Biochemist: An arginine in the target's first helix has both hydrophobic and acidic binder side chains gathered around it. It belongs to ATP synthase subunit delta from Bacteroidota, and we begin with these sequences.

Target: MDFTIISQRYAKALFELALEMKILDRVNQDMLLVQSVTVENPEFKRLLASPIIPPGKKSQIIKGIFEKHLERLSFRFLQLVVKKEREAYLQNIAESFISMYKKFNNILPVKLTTAQPIDDEIRREMLILLKDATHKKIELEEKVEENLIGGFVLNLDDSQYDASLRKKISRLQKAFESNLYVKGF

Starting minibinder: QLDLSDEEMDEAFRRALERLRRASGGLSEEEEDREAARAREEVLRLLSPEEIAAIRREGRRTARRYLGLDD

A model of the two together, with the target as the first chain:
């Protein structure tokens, strides 16, 4: 079984109930916290993935970390995930939920990888071009990879992506590469 | 009603998960549980006794850290 499908199913179940209860924004904040804890604490993520550690202990640790910080629905959801032995996917579940939330709110996450940091003017121009091309609220994440050959890489969430949008984004990527090389002089 | 008990939330999640699983046309819940159990058991077979001991030590440290036992 592909863990992506399972993670999306669990995230969608939480999403639908949070939406029905009219607490979607708060549950998204909760999933951002869950994601943050799993990303920033590799030992916690390893504990969740461990087949040796009893589910009761995993539930206790999740309670100790999260119960006082999460909405009751979100916390109950985490306990269910452990009960169903899906806790190894917890980071992926949180990421799937956050992705669903952004799509629901017309937010397009974009990752820009460049060999050198970009200045504020280039950033503003990129945001304008992306917003005009996609008609969405752009959430830009920047990363520098000095080993990058050929200027930059632009990554988008493609689950709602059609061929026309892909072509527009490809044209923007090529145009930006041209501008970046010129300014690099 | 928007104010659900813990048991009502559990049941709502179970119903949503079952509906979503059936809509996808995939494996039954029991088949998915068996696949997860097989994957877990395969990981266990690959671990040495030294790796098992290390995982248990790390788990104790993590539990101590997050349950407020800092010494």
């Amino acid at each position: 079984m592909d863990f992506t499908i399972i993670s999306q199913r669990y995230a969608k179940a939480l999403f639908e109930l949070a939406l029905e209860m009219k607490i979607l924004d708060r549950v998204n904040q909760d999933m951002l916290l869950v994601q943050s804890v799993t990303v920033e604490n590799p030992e916690f993520k390893r504990l969740l993935a461990s087949p040796i550690i009893p589910p009761g202990k995993k539930s206790q640790i999740i309670k100790g970390i999260f119960e006082k910080h999460l909405e009751r629905l979100s916390f109950r959801f985490l306990q269910l995930v452990v009960k169903k032995e899906r806790e190894a996917y917890l980071q992926n579940i949180a990421e799937s939920f956050i992705s669903m939330y952004k799509k629901f709110n017309n937010i397009l996450p974009v990752k820009l990888t460049t060999a050198q940091p970009i200045d504020d003017e280039i950033r503003r121009e990129m945001l304008i071009l992306l917003k005009d091309a996609t008609h969405k609220k752009i959430e830009l994440e920047e990363k520098v990879e000095e080993n990058l050959i050929g200027g930059f890489v632009l990554n988008l969430d493609d689950s709602q992506y059609d061929a026309s949008l892909r072509k527009k984004i490809s044209r923007l990527q090529k145009a930006f590469e041209s501008n970046l090389y010129v300014k690099g002089f | 009603q928007l104010d659900l008990s813990d048991e009502e939330m559990d049941e709502a999640f179970r119903r949503a998960l079952e509906r979503l699983r059936r809509a996808s046309g995939g494996l039954s819940e029991e088949e998915e549980d068996r696949e997860a159990a097989r994957a877990r058991e395969e990981v266990l077979r690959l671990l040495s006794p030294e790796e098992i001991a290390a995982i248990r030590r790390e788990g104790r440290r993590t539990a101590r850290r997050y349950l407020g036992l800092d010494d």

Structural biologist: That arginine is the target's R9. All the structures and binding effects here are computed, with no experimental measurement behind them.

Biochemist: Take M9Q/E29D. Binder M9 rests against target R72, L73 and R76, and binder E29 pairs with target K84.

Structural biologist: It ranks far lower than the start and has no reliable pose. A more polar side chain or a shorter acid could be responsible.

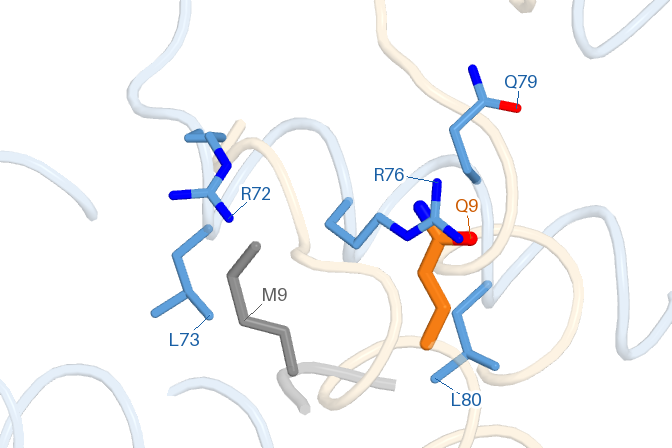
M9Q overlaid on the earlier pose near target R72, L73 and R76, with the old side chain gray, the new orange and target residues blue. Throughout, dashed lines are the polar contacts of just the one model drawn; only those that persist from model to model count as bonds in the text.

Biochemist: What about A39N/L44R? Binder A39 has no steady contact, and L44 lies against target P51 and I52.

Structural biologist: This is expected to help, and becomes the working design. Binder R44 still covers target I52 and hydrogen-bonds to the backbone of P51. Since N39 makes no steady contact, the arginine is the likelier contributor.

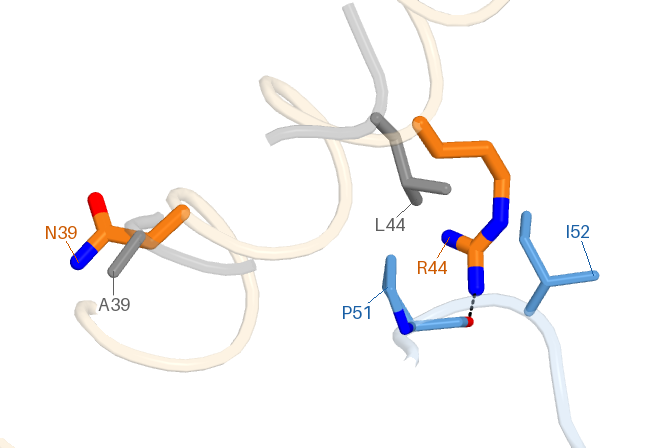
A39N/L44R, with target P51 and I52.

Biochemist: And Q1K/D6K/F13V/E58Y? Binder Q1 grazes the target, D6 pairs with target R72 and R76, and E58 with target R46. Binder F13 nestles among target A13, L14, L17, L73, F77 and L80.

Structural biologist: That is predicted to impair binding severely, leaving no dependable pose. Valine probably underfills the hydrophobic pocket, while lysine would face arginines.

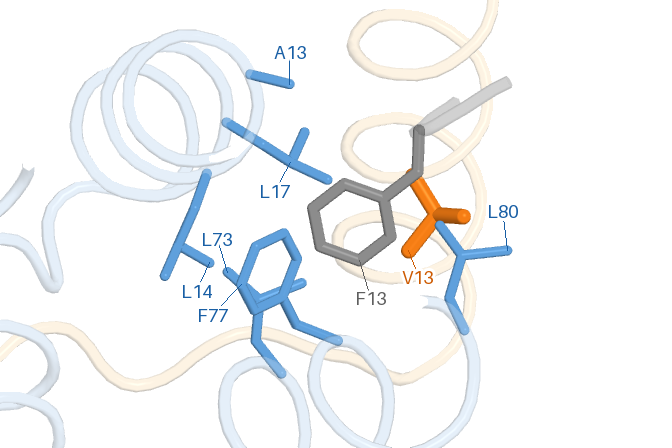
F13V overlaid on the earlier pose among target A13, L14, L17, L73, F77 and L80.

Biochemist: How does A16S/G25P/V43G/L47F fare? Binder G25 has no steady partner, while A16, V43 and L47 touch target A13, P51 and I52, respectively.

Structural biologist: It ranks higher and is carried forward. The pose shifts, binder F47 meets target R46, L47 and I53, and binder S16 hydrogen-bonds to target E16. Binder P25 and G43 only skim the surface. The ring and hydroxyl may both contribute.

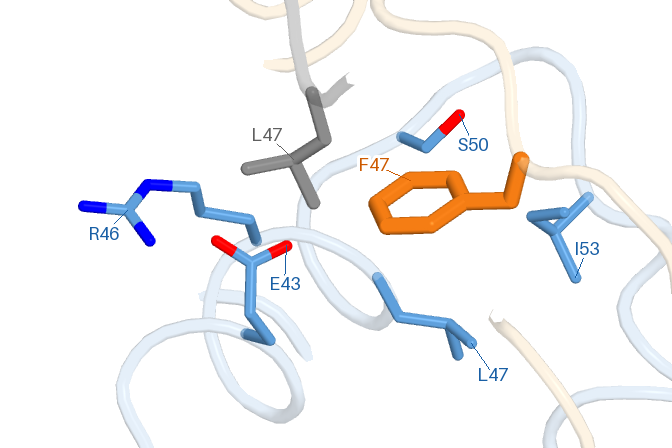
L47F near target R46, L47 and I53, with the old binder overlaid on the new pose.

Biochemist: In R21Y/E58R, binder R21 starts against target R9 and near R86, all positively charged, while E58 grazes target N41.

Structural biologist: The ranking is about level, so the working design stays. Binder Y21 hydrogen-bonds to target R86 and removes the like-charge pairing, but neighboring contacts with R9 disappear, perhaps cancelling the gain.

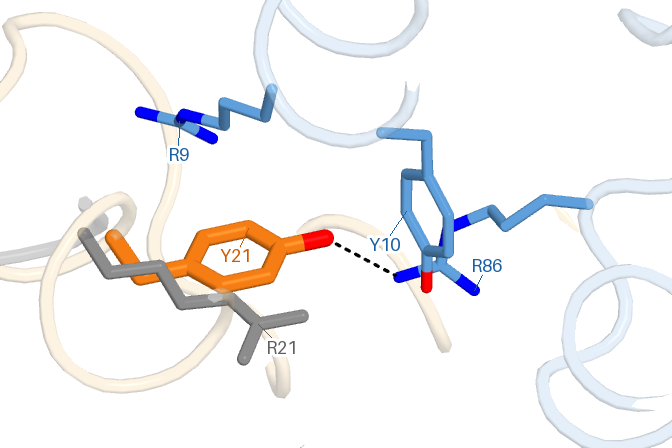
R21Y beside target R9, Y10 and R86.

Biochemist: Consider L2F/F13E/R21Y/E58Q. Binder L2 touches target M21, F13 fills the pocket, and R21 and E58 sit as before.

Structural biologist: This is expected to be a much weaker binder. In a shifted pose, binder E13 pairs with target R72 and R76, and F2 has no steady partner. Salt bridges seemingly cannot replace a buried ring.

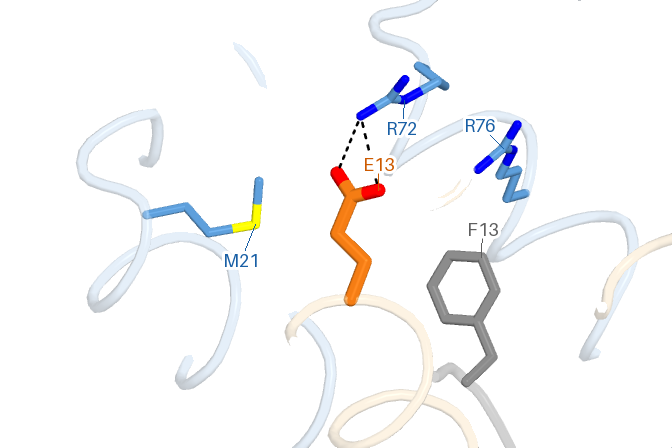
F13E near target R72 and R76, with the old binder overlaid on the new pose.

Biochemist: What of R40K/F47L/R60I/Y66L? Binder R40 pairs with target E85, and F47 covers target R46, L47 and I53. Binder R60 bonds to the target's G64 backbone, and Y66 touches target L32, L33 and S36.

Structural biologist: It ranks far lower. The pose moves, and binder K40 keeps the salt bridge but not arginine's hydrogen bond to the E85 backbone. Binder L47, I60 and L66 lose their predecessors' contacts, so the damage is probably shared.

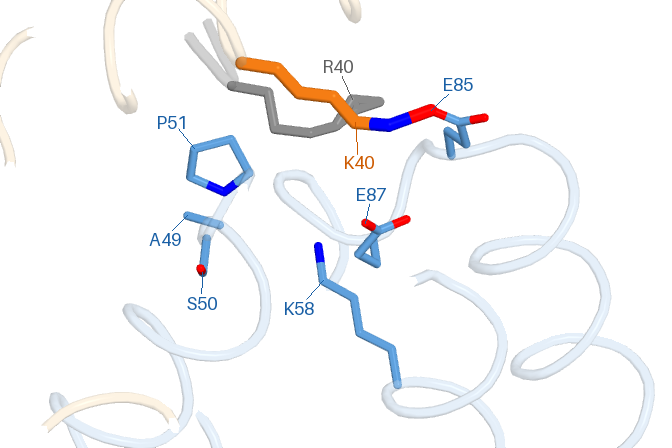
R40K near target S50, P51 and E85.

Biochemist: And L17F/N39G/R56F/R65Q? Binder L17 touches target R9, Y10 and A13, N39 bonds to target Y89, R56 touches target I61, and R65 has no steady partner.

Structural biologist: The combination is expected to hurt. Both new rings reach more of the target, but the binder's hydrogen bonds to Y89 and E16 vanish. Binder F17 may crowd its neighbors, and glycine may loosen the helix.

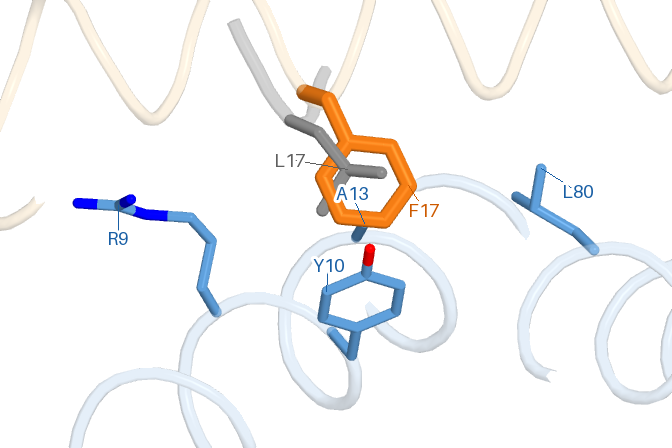
L17F beside target R9, Y10, A13 and L80.

Biochemist: Now A36E/G43I/R64L/L67A. Binder A36, G43 and R64 only brush the target, while L67 leans on target L33 and H69.

Structural biologist: It ranks lower. Binder E36 bonds to target Y89 and I43 meets target P51, but A67 loses leucine's packing. The shifted pose also sheds backbone hydrogen bonds to target R9, and these losses may outweigh the gains.

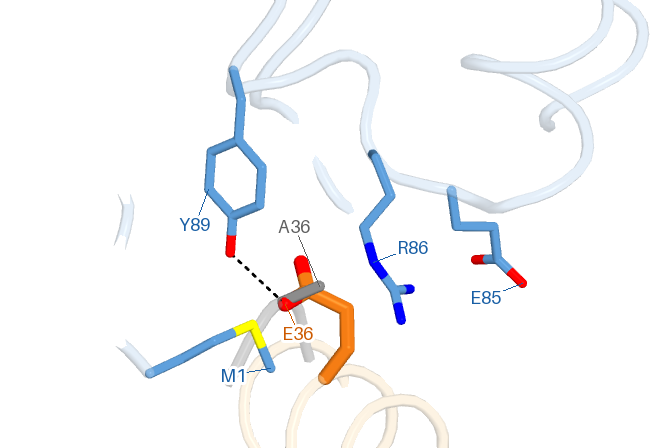
A36E near target E85, R86 and Y89.

Biochemist: What about E32G/D33W/N39F/L46M? Binder E32 pairs with target R9 and R86, D33 with R86, N39 bonds to target Y89, and L46 touches target I52.

Structural biologist: These are predicted to impair binding greatly. Binder W33 and F39 find target E85 and A88, but the salt bridges go. Removing acids from this basic patch is the likely cost.

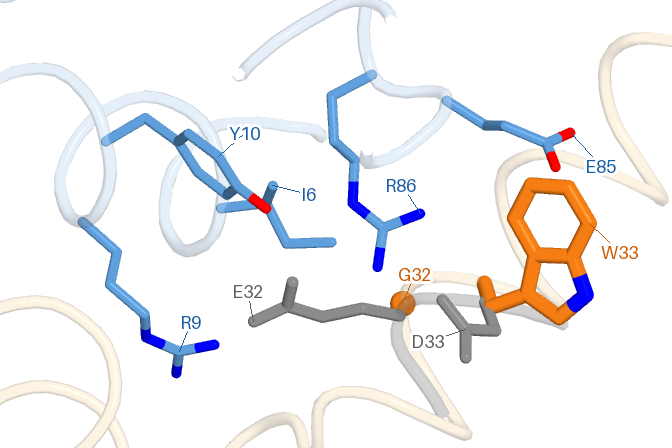
E32G/D33W near target R9, E85 and R86.

Biochemist: And F13Y/N39Q, changing the binder's pocket ring and its partner for target Y89?

Structural biologist: Predicted binding is essentially unchanged, and neither mutation is kept. Binder Y13 preserves the pocket contacts and bonds to the target's L73 backbone, while Q39 rests against Y89. The pocket apparently tolerates either ring.

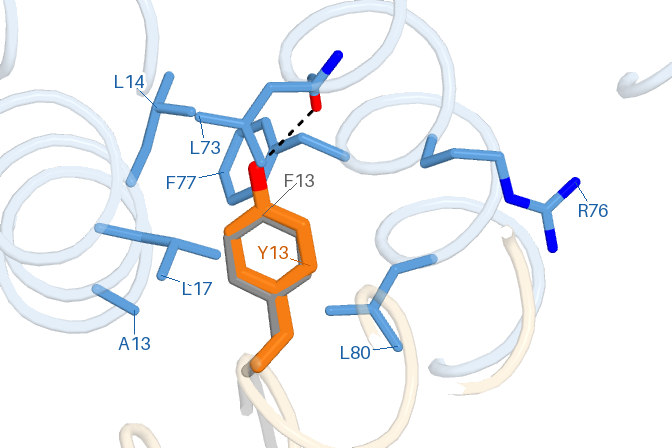
F13Y among target A13, L14, L17, L73, F77 and L80.

Biochemist: How about E29W/G43A/R60V/L67F? Binder E29 pairs with target K84, G43 skims target P51, R60 bonds to the target's G64 backbone, and L67 touches target L33 and H69.

Structural biologist: It ranks far lower, and its placement is uncertain. No contacts explain this, though the earlier variant replacing binder E29 also lacks a reliable pose.

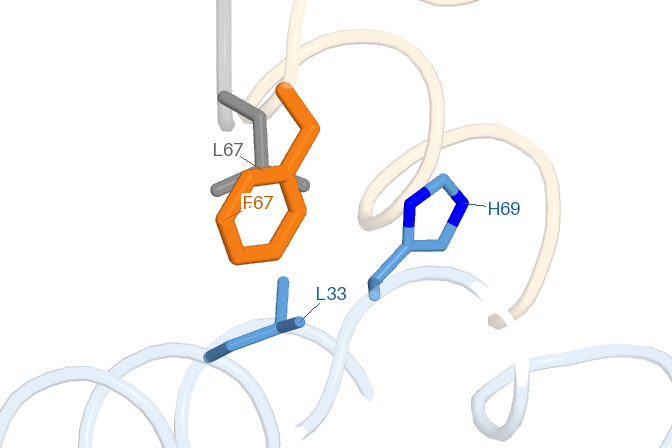
L67F overlaid on the earlier pose beside target L33 and H69.

Biochemist: Take E35D/R45L/I52R/R60K. Binder E35 grazes target M1 and Y89, R45 pairs with target E43, I52 touches target I61, and R60 bonds to the G64 backbone.

Structural biologist: That is expected to hurt considerably. Binder L45 and K60 have no steady partners, and the pose shifts, pulling binder F47 off target R46 and L47. The lost arginine contacts may have held that arrangement.

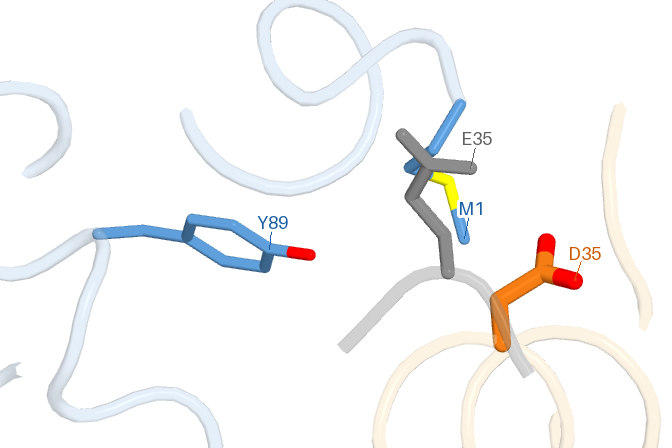
E35D near target M1 and Y89.

Biochemist: And Q1M/R21Y/R56E/T62S? Binder Q1 grazes target E71, R21 faces target R9 and R86, and R56 touches target I61. Binder T62 touches target V37 and E40 and bonds to N41.

Structural biologist: This is expected to be a stronger binder, and becomes the working design. In a shifted pose, binder E56 pairs with target K57, S62 bonds to target N41 and E43, and Y21 to target R86. Better polar matching is plausible, though no mutation is isolated.

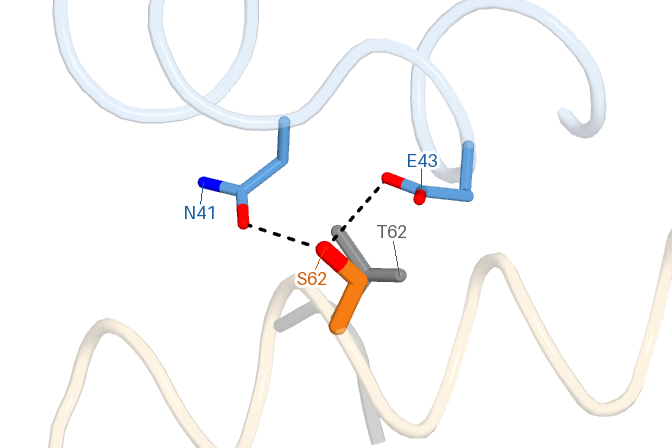
T62S beside target N41 and E43, with the old binder overlaid on the new pose.

Biochemist: What of M9I/L17I/Y21R/S62T? Binder M9 touches target R72, L73 and R76, and L17 touches target R9, Y10 and A13. Binder Y21 and S62 have those new hydrogen bonds.

Structural biologist: It ranks lower. Binder I9 loses target R72, I17 loses target A13, and those hydrogen bonds go. Side chains that branch close to the backbone may fit these helical positions less well.

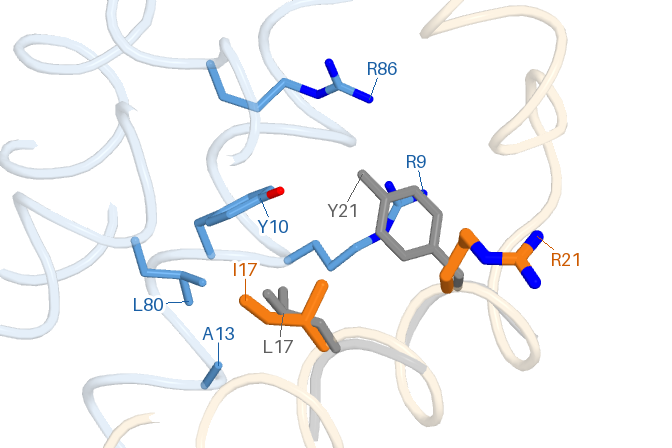
L17I/Y21R near target R9, Y10, A13 and R86.

Biochemist: And E32W/R60L? Binder E32 pairs with target R9 and R86, while R60 now touches target I61.

Structural biologist: The pair is predicted to impair binding. Binder W32 spreads over target F3, I6, R86 and Y89, and L60 meets target I65. Although binder E29 picks up R86, the extra packing seemingly cannot replace E32's charge.

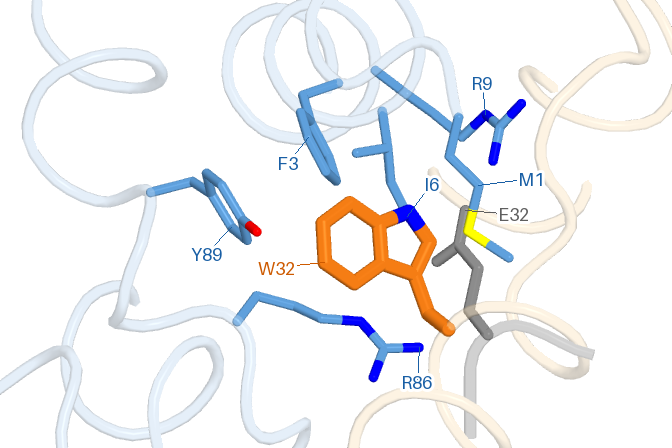
E32W among target F3, I6, R9, R86 and Y89.

Biochemist: Consider D10A/Y21R/R44Q/Y66F. Binder D10 pairs with target R76, Y21 bonds to target R86, R44 touches target I52, and Y66 covers target S36, V37, E40 and N41.

Structural biologist: It ranks far lower. Binder Q44 and F66 keep their contacts, so suspicion falls on the lost salt bridge and on binder R21 facing the target's arginines again.

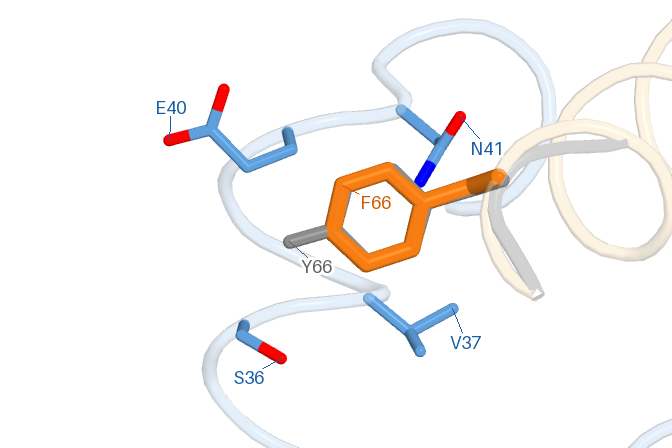
Y66F beside target S36, V37, E40 and N41.

Biochemist: What about M9I/S16F/Y21R/S62T? Binder S16 touches target A13 and bonds to E16, while M9, Y21 and S62 sit as before.

Structural biologist: It is expected to be a much weaker binder. Binder F16 enters the pocket at target L14, F77 and L80, and the pose shifts. The other mutations already appear together in a variant with a smaller drop, suggesting that this ring displaces the helix.

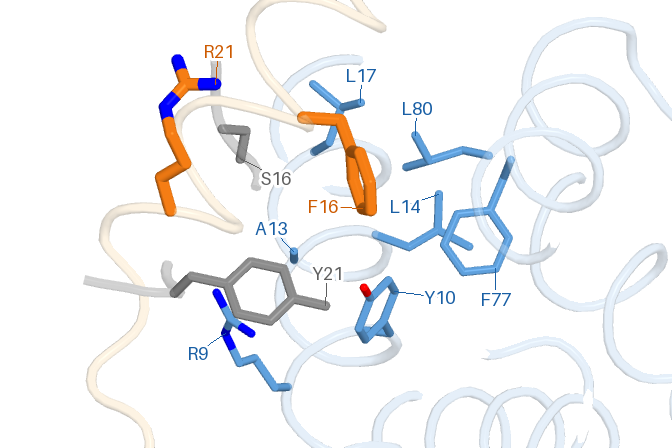
S16F/Y21R near target R9, A13, L14, F77 and L80, with the old binder overlaid on the new pose.

Biochemist: Which design ranks best overall?

Structural biologist: The one combining A39N/L44R, A16S/G25P/V43G/L47F and Q1M/R21Y/R56E/T62S. It ranks far higher than the start, with a confidently predicted interface.

Final design: MLDLSDEEMDEAFRRSLERLYRASPGLSEEEEDREAARNREEGRRLFSPEEIAAIEREGRRSARRYLGLDD

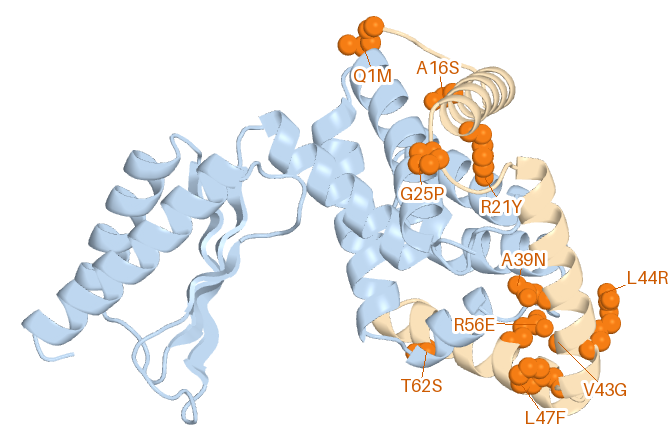
The final complex, with the target pale blue, the binder pale orange and side chains that differ from the start as orange spheres.

Biochemist: So what does this target want from a binder?

Structural biologist: The predictions favor an aromatic ring at binder position 13, filling the pocket around target L14, L73, F77 and L80, flanked by M9, L17 and a small residue at 16. They favor acids facing the target's basic residues: binder D6 and D10 at R72 and R76, E29 at K84, E32 and D33 around R9 and R86, and E56 at K57.

Along the rest of the interface, they favor binder R40 beside target E85, R44 over target I52, S62 bonding to target N41 and E43, and hydrophobic bulk at binder 66 and 67. Tyrosine at binder 21 suits the target's arginines, though its benefit is uncertain.

Because the mutations come in groups, each preference is an inference. The predictions argue against shrinking or charging the pocket ring, putting bulk at binder 16, and trading the acids for hydrophobic contact.